# Mutating a minibinder against a VbhA domain-containing antitoxin

The target was the antitoxin VbhA domain-containing protein from Micrococcales.

Target sequence: MTLDDLLQSYAAGAVDRAQLVDELVRWNYAPQARPADELDDLLVDPPGSFADVEHALRQGLIDDALFDEVADRIEAEATA

Starting minibinder: MSEQERRRLLRRERRRIIYEGLDELAAAAGLSPDEAERRFGIPLNGEDDPREEAAVLARVAKHFPKHREELERIAERMFAELRAARARA

A model of the two together, with the target as the first chain:
Amino acid sequence: MTLDDLLQSYAAGAVDRAQLVDELVRWNYAPQARPADELDDLLVDPPGSFADVEHALRQGLIDDALFDEVADRIEAEATA
Amino acid sequence: MSEQERRRLLRRERRRIIYEGLDELAAAAGLSPDEAERRFGIPLNGEDDPREEAAVLARVAKHFPKHREELERIAERMFAELRAARARA
């Protein structure tokens, strides 16, 4: 199951909010793409990076509260 | 205010700055916001990394020469606002 599949399953009502949050917190994200140099015009983040979650927020598939809960938990685990 | 609350507020402020800048870029370029994000490579996480700014400006210069000056002004302001937001946090 891809990250996009998970987000779409939530949007379709097949996954509830608590389950989505737990899955997103535990997800093994691909590294965010970085420009190779300042002339790099290729797009950009690989599928399965955290950018997919940011795109879902932008699209309205998840709301700010859900996004912030996930981000807070990920940050808390990174600093523990 | 806790450190977690402060990070959440910064995250939301960065998001606001990015979405507003993206809407302006899209309007100036004649693109939808989704297409503008892809074409300019806008970092939705709101980081003010100089490497990201340089890449966006290079894409503007390469792919949108007709609107270059306006698009550069919008992008530079957006990244300047991100830097200011980080400095206030």

All structures and binding outcomes here are computed predictions, with no affinity measurements behind them.

## Trial 1: Tyr19 to Phe and Glu52 to Asp

The double mutant outperformed the starting design in silico and became the parent. In the binder's first helix, Tyr19 had rested against target Arg58, and Phe, lacking the hydroxyl, also reached the nonpolar Leu57. In the third helix, Glu52 had lain against target Pro35, whereas the shorter Asp formed a salt bridge with Arg34. The binder's Leu44 also gained contacts with target Glu54 and Phe67. Either mutation, or both, could account for the gain.

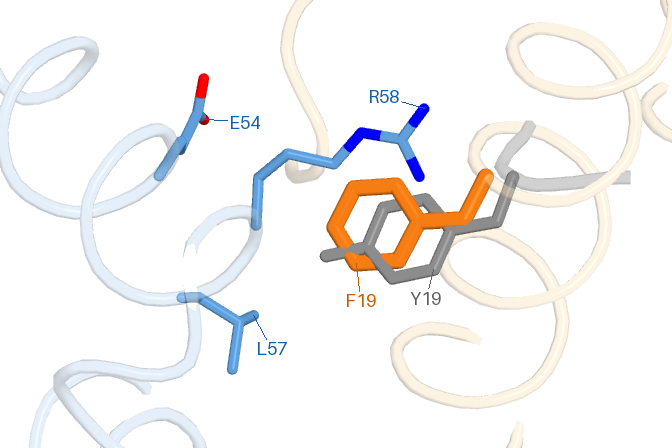
Tyr19 to Phe near target Glu54, Leu57 and Arg58, with the old side chain gray, the new one orange and target residues blue. The close-ups each come from a single predicted structure, whose polar contacts are dashed; the text counts only contacts that most of the models share.

## Trial 2: Arg38 to Met

This mutation ran level with the parent in silico and was not kept. Arg38, in the binder's second helix, had only grazed target Leu43, and Met made no lasting contact, so there was apparently little to lose.

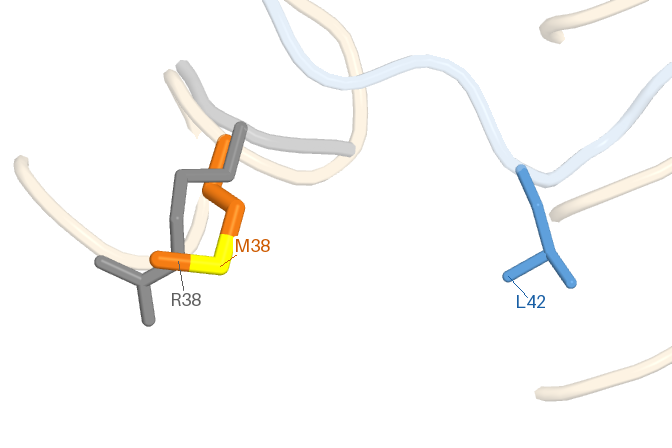
Arg38 to Met, shown with target Leu42.

## Trial 3: Pro43 to Phe

Phe43 underperformed in silico, and the parent stayed. It preserved this binder loop position's contact with target Arg34 and added Leu43. However, the neighbouring binder Leu44 lost its backbone hydrogen bond to target Glu54, and contacts with target His55 and Arg58 dropped away elsewhere. Proline's rigid ring may have held the loop in a useful shape.

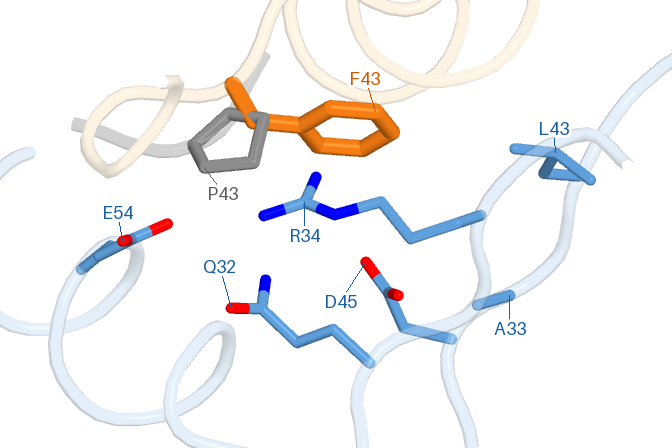
Pro43 to Phe, with target residues including Gln32, Arg34, Leu43 and Glu54.

## Trial 4: Asn45 to Leu

The Leu45 design outperformed the parent in silico and replaced it. In the same binder loop, Asn45 had touched only Phe67 of the target, while Leu settled against Phe50, Phe67 and Ala71. This patch is hydrophobic, which probably suited an aliphatic side chain better than a polar amide. Nearby, the binder's Arg39 and Ile42 gained contacts with target Leu42 and Pro35, respectively.

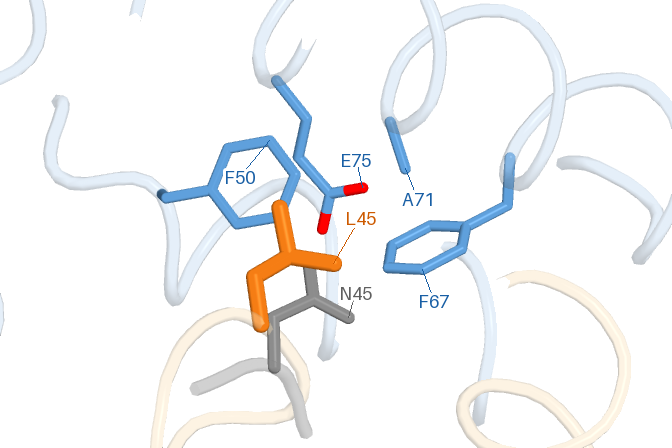
Asn45 to Leu beside target Phe50, Phe67, Ala71 and Glu75.

## Trial 5: Asp49 to Pro

With Pro49, the binder underperformed in silico, so the mutation was dropped. Asp49, in the loop before the third helix, had both leaned on target Arg34 and formed a salt bridge with it. Pro kept only the packing. The missing charge, a newly constrained backbone or both may have been responsible.

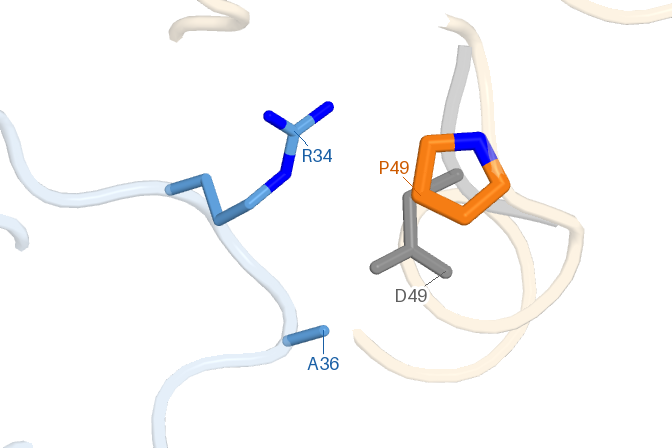
Asp49 to Pro near target Arg34 and Ala36.

## Trial 6: Glu37 to His

In silico, His37 neither outperformed nor underperformed the parent, which was retained. From the binder's second helix, Glu37 had hydrogen-bonded to target His55 and paired with the positive charge of Arg58. His instead lay against target His55 and hydrogen-bonded to Asp45, an exchange that seems to have come out even.

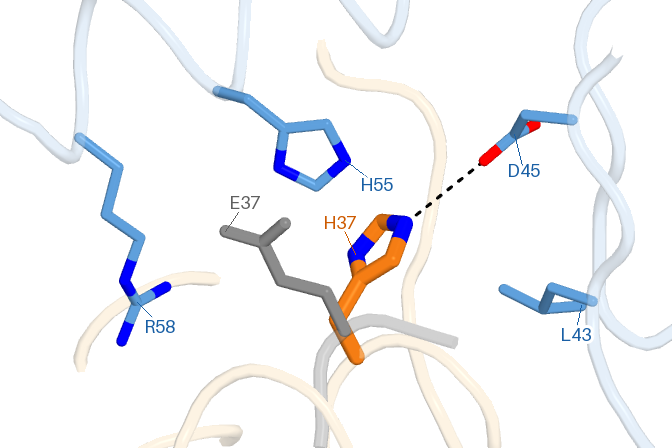
Glu37 to His among target Leu43, Asp45, His55 and Arg58.

## Trial 7: Arg51 to Ala

Ala51 matched the parent in silico and was set aside. Arg51, in the binder's third helix, had rested on target Ala36, which the small Ala scarcely reached. The binder's Asp49 also lost its contacts with target Arg34. That this carried no evident cost suggests the lost salt bridge alone did not explain trial 5.

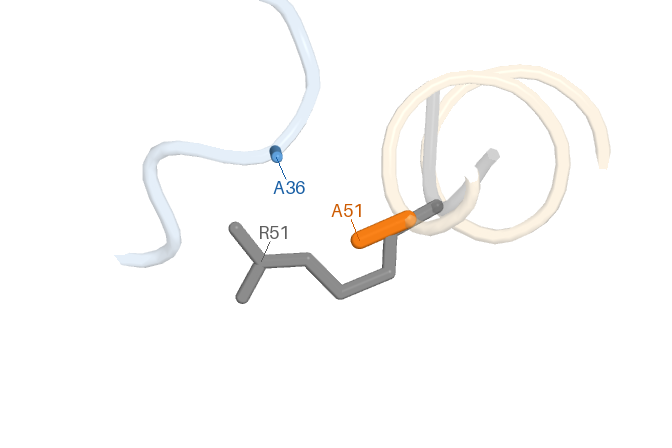
Arg51 to Ala next to target Ala36.

## Trial 8: Leu44 to His and Gly46 to Lys

Together, these mutations underperformed the parent by a wide margin in silico and were discarded. The binder's Leu44 had packed against target Glu54 and Phe67 while hydrogen-bonding to Glu54 through its backbone. His gave up all of this and turned to target Gln32. Gly46 had only brushed target Glu75, and Lys made similarly marginal contact with Gln32 and Glu54.

The binder also lost contacts with target Pro35, Leu42 and Leu43, suggesting that the loop had shifted. The trial could not separate a polar ring at position 44 from the loss of a flexible glycine as the cause.

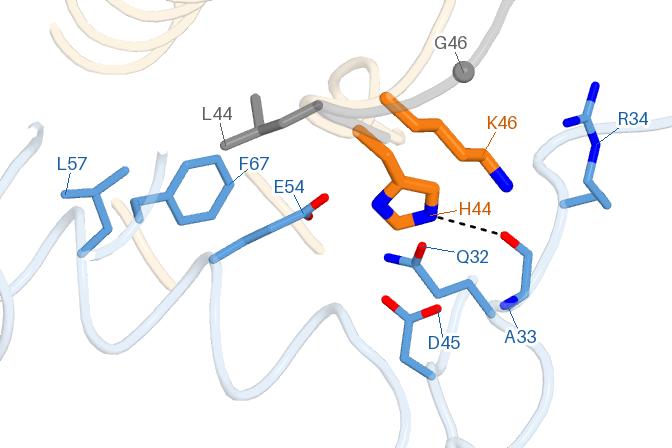
Leu44 to His and Gly46 to Lys, with target residues including Gln32, Glu54 and Phe67.

## Trial 9: Arg12 to Gln

Gln12 outperformed the parent in silico and was carried forward. Arg12, in the binder's first helix, had lain against target Asp68 and formed a salt bridge with it, which Gln replaced with a hydrogen bond. The binder's Arg11 and Arg15 also paired with Asp68, so a neutral donor may have eased the crowding of positive charge. Far from the mutation, binder Lys62 gained a salt bridge with target Asp40.

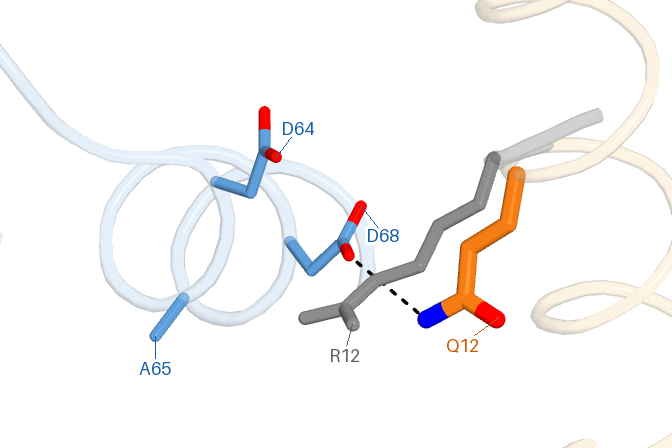
Arg12 to Gln facing target Asp64, Ala65 and Asp68.

## Trial 10: Glu37 to Gln

The result in silico was about even, leaving the parent in place. The binder's Glu37 had hydrogen-bonded to target His55 and touched Arg58, whereas Gln simply rested against His55. As in trial 6, a negative charge here appeared dispensable.

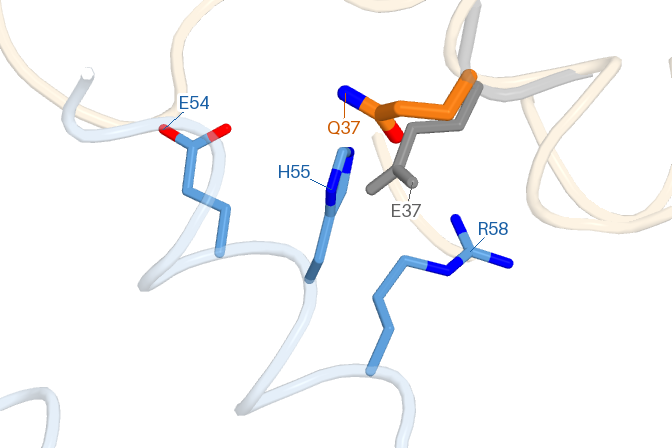
Glu37 to Gln near target Glu54, His55 and Arg58.

## Trial 11: Asp34 to Gly

Gly34 performed on a par with the parent in silico and was not adopted. Asp34, in the binder's second helix, had only skimmed target His55 and Gln59, and Gly had no stable contact. The binder's Leu22 also slipped off target Arg58, without evident penalty.

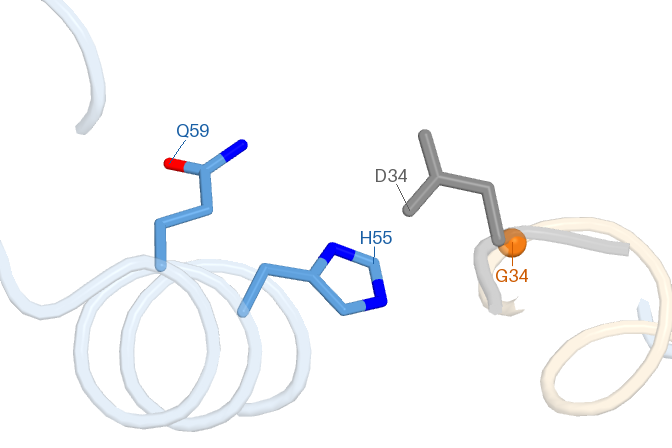
Asp34 to Gly, shown with target His55 and Gln59.

## Trial 12: Glu76 to Arg

Reversing this charge made no appreciable difference in silico, and the parent stood. Neither side chain made sustained contact with the target from the binder's fourth helix, which probably explains the tolerance.

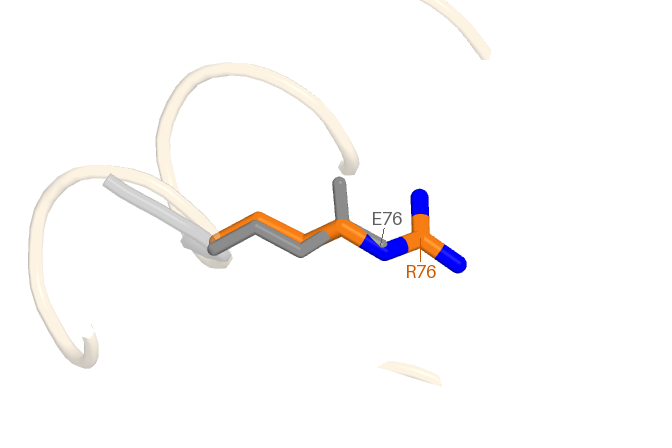
Glu76 to Arg, with no target residue near enough to be drawn.

## Trial 13: Leu44 to Glu

Glu44 underperformed heavily in silico and was rejected. Like His in trial 8, it abandoned Leu's packing against target Glu54 and Phe67 and the backbone hydrogen bond to Glu54. It moved to target Gln32 and formed a salt bridge with Arg34, while the binder's Arg39, Ile42 and Pro43 lost contacts.

A carboxylate was probably a poor fit between an aromatic ring and another acid. This time the mutation came alone, showing that a change at position 44 was enough to cause a large predicted loss.

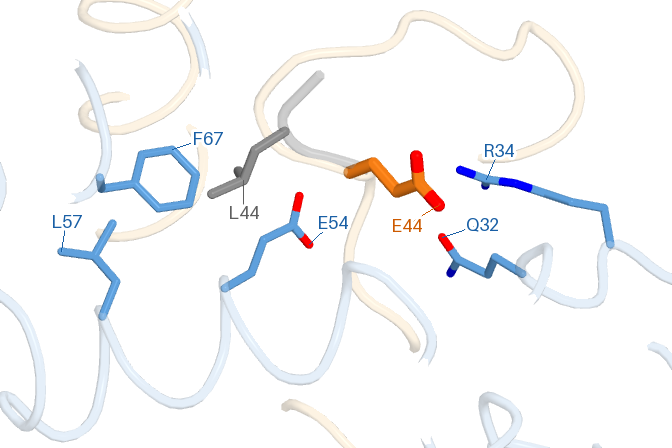
Leu44 to Glu among target Gln32, Arg34, Glu54, Leu57 and Phe67.

## Trial 14: Leu45 to His

The parent held its place, as His45 underperformed it in silico. The binder's Leu45 had spanned target Phe50, Phe67 and Ala71, but His retained only Phe50. Like the original Asn, this polar side chain covered less of the hydrophobic patch, the likely reason Leu did better than both.

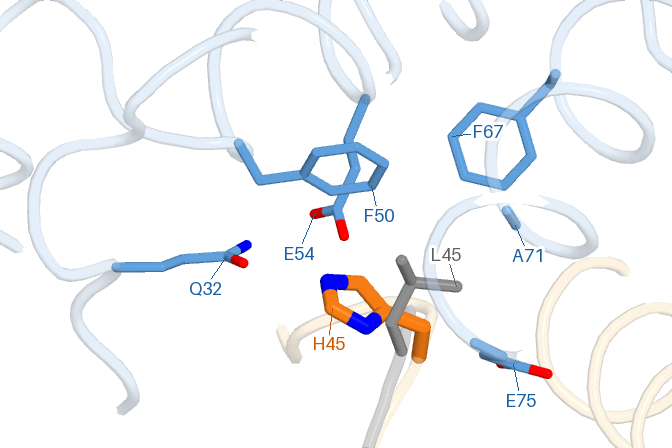
Leu45 to His, with target residues including Phe50, Phe67 and Ala71.

## Trial 15: Arg11 to His

This variant underperformed in silico and was not kept. From the binder's first helix, Arg11 had formed salt bridges with target Asp68, Asp72 and Glu75 while lying against Ala71. His still touched Ala71 and hydrogen-bonded to Glu75, but it was presumably too short and too weakly charged to serve the whole acidic cluster. New salt bridges from binder Arg7 to target Glu75 and from binder Arg59 to target Glu38 did not make up the difference.

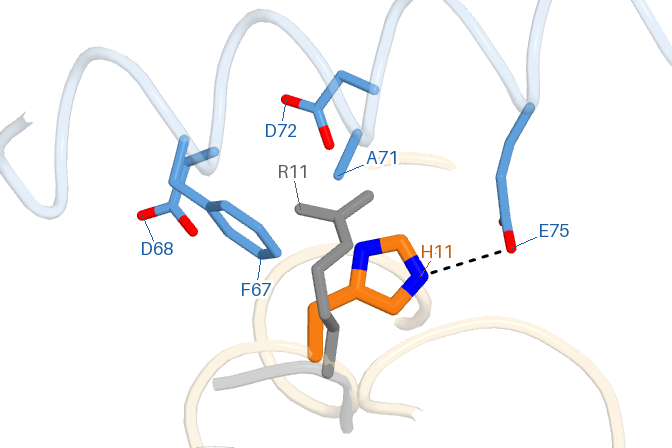
Arg11 to His facing target Phe67, Asp68, Ala71, Asp72 and Glu75.

## Trial 16: Arg38 to Gln

Gln38 drew level with the parent in silico, so Arg remained. The binder's Arg38 had been in glancing contact with target Leu42 and Leu43, and the mutant formed a backbone-to-backbone hydrogen bond with Leu43. Such a bond needs no particular side chain, consistent with the similar showing of Arg, Met and Gln here.

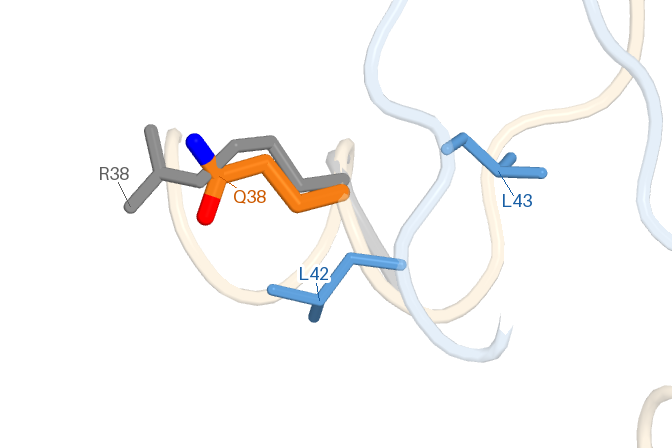
Arg38 to Gln beside target Leu42 and Leu43.

## Trial 17: Leu44 to Met

In silico, Met44 was comparable to the parent and did not displace it. It reproduced Leu's packing against target Glu54 and Phe67 and the backbone hydrogen bond to Glu54, although binder Leu45 lost touch with Phe67. Set against His and Glu, this suggested that position 44 needed a nonpolar side chain of about this size.

The salt bridge from binder Lys62 to target Asp40 also disappeared without evident cost, making it an unlikely explanation for trial 9.

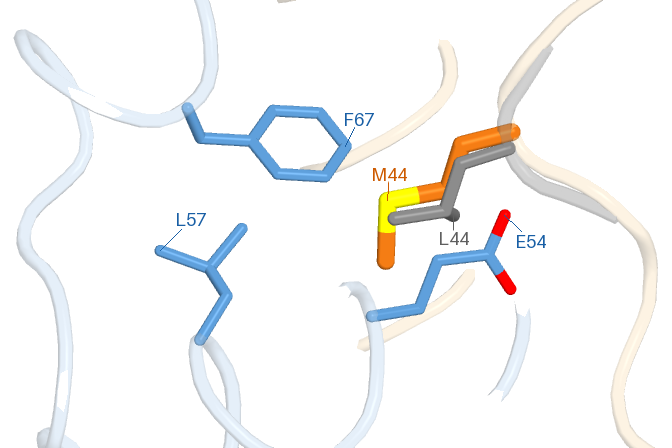
Leu44 to Met against target Glu54, Leu57 and Phe67.

## Trial 18: Leu22 to Val

Shortening this side chain left performance in silico essentially unchanged, and the parent was kept. Leu22, in the binder's first helix, had leaned on target Arg58, which Val hardly reached. As in trial 11, that contact seemed to matter little.

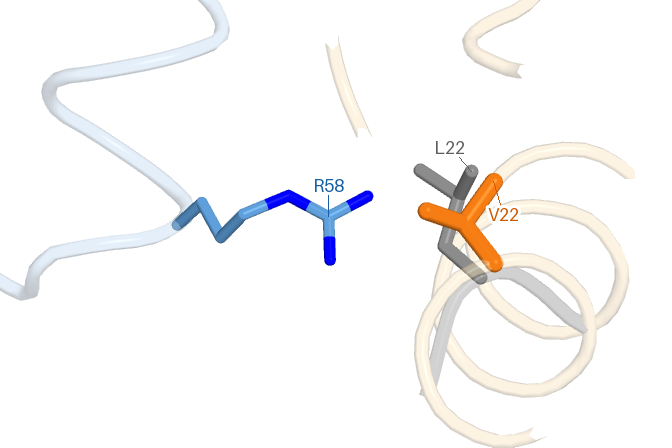
Leu22 to Val near target Arg58.

## Trial 19: Arg39 to Ile

Ile39 kept pace with the parent in silico but was not taken forward. Both Arg and Ile packed against target Leu42 from the binder's second helix. The contact probably depended on the side chain's hydrocarbon portion, which either residue could supply.

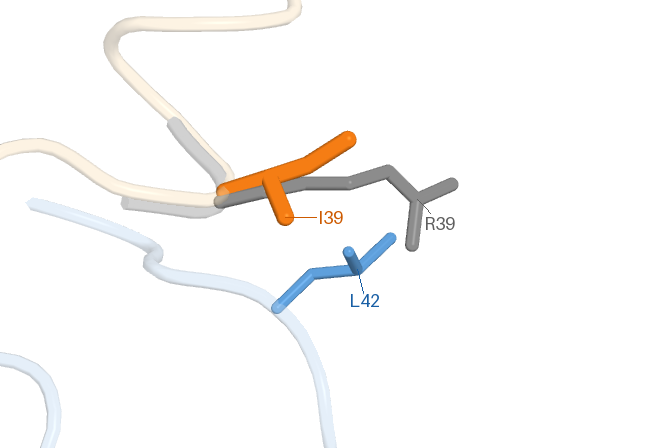
Arg39 to Ile next to target Leu42.

## The final design

The best design overall was the one from trial 9, carrying Arg12 to Gln, Tyr19 to Phe, Asn45 to Leu and Glu52 to Asp. It far outperformed the starting design in silico, and its interface was predicted with confidence.

Final sequence: MSEQERRRLLRQERRRIIFEGLDELAAAAGLSPDEAERRFGIPLLGEDDPRDEAAVLARVAKHFPKHREELERIAERMFAELRAARARA

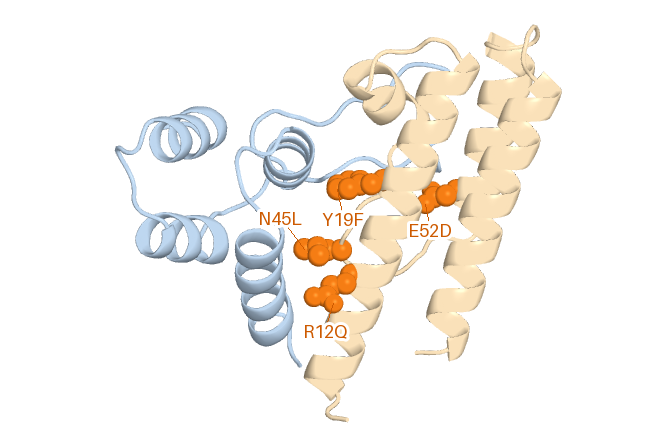
The final complex, with the target pale blue, the binder pale orange and the side chains that differ from the start as orange spheres.

## What the predictions favor

The predictions favored a binder loop with nonpolar side chains at positions 44 and 45. Leu or Met at 44 packed against target Glu54 and Phe67, with its backbone hydrogen-bonded to Glu54, and Leu at 45 covered target Phe50, Phe67 and Ala71. Pro did better than Phe at the adjoining position 43.

The target's acidic face, made of Asp64, Asp68, Asp72 and Glu75, was met by the binder's Arg8, Arg11 and Arg15. Arg was preferred to His at 11, but neutral Gln was preferred to Arg at 12, so more positive charge was not always better. Binder Phe19 lay against target Leu57 and Arg58, and binder Asp49 and Asp52 paired with target Arg34, although Phe19 and Asp52 were only tested together. The substitutions tried at binder positions 22, 34, 37, 38, 39, 51 and 76 made little difference.

The predictions argued most strongly against Glu at binder position 44, and against His there combined with Lys46. They also disfavored polar residues at 45 and Pro at 49. New salt bridges elsewhere did not compensate for displacing the hydrophobic loop or for losing Arg11.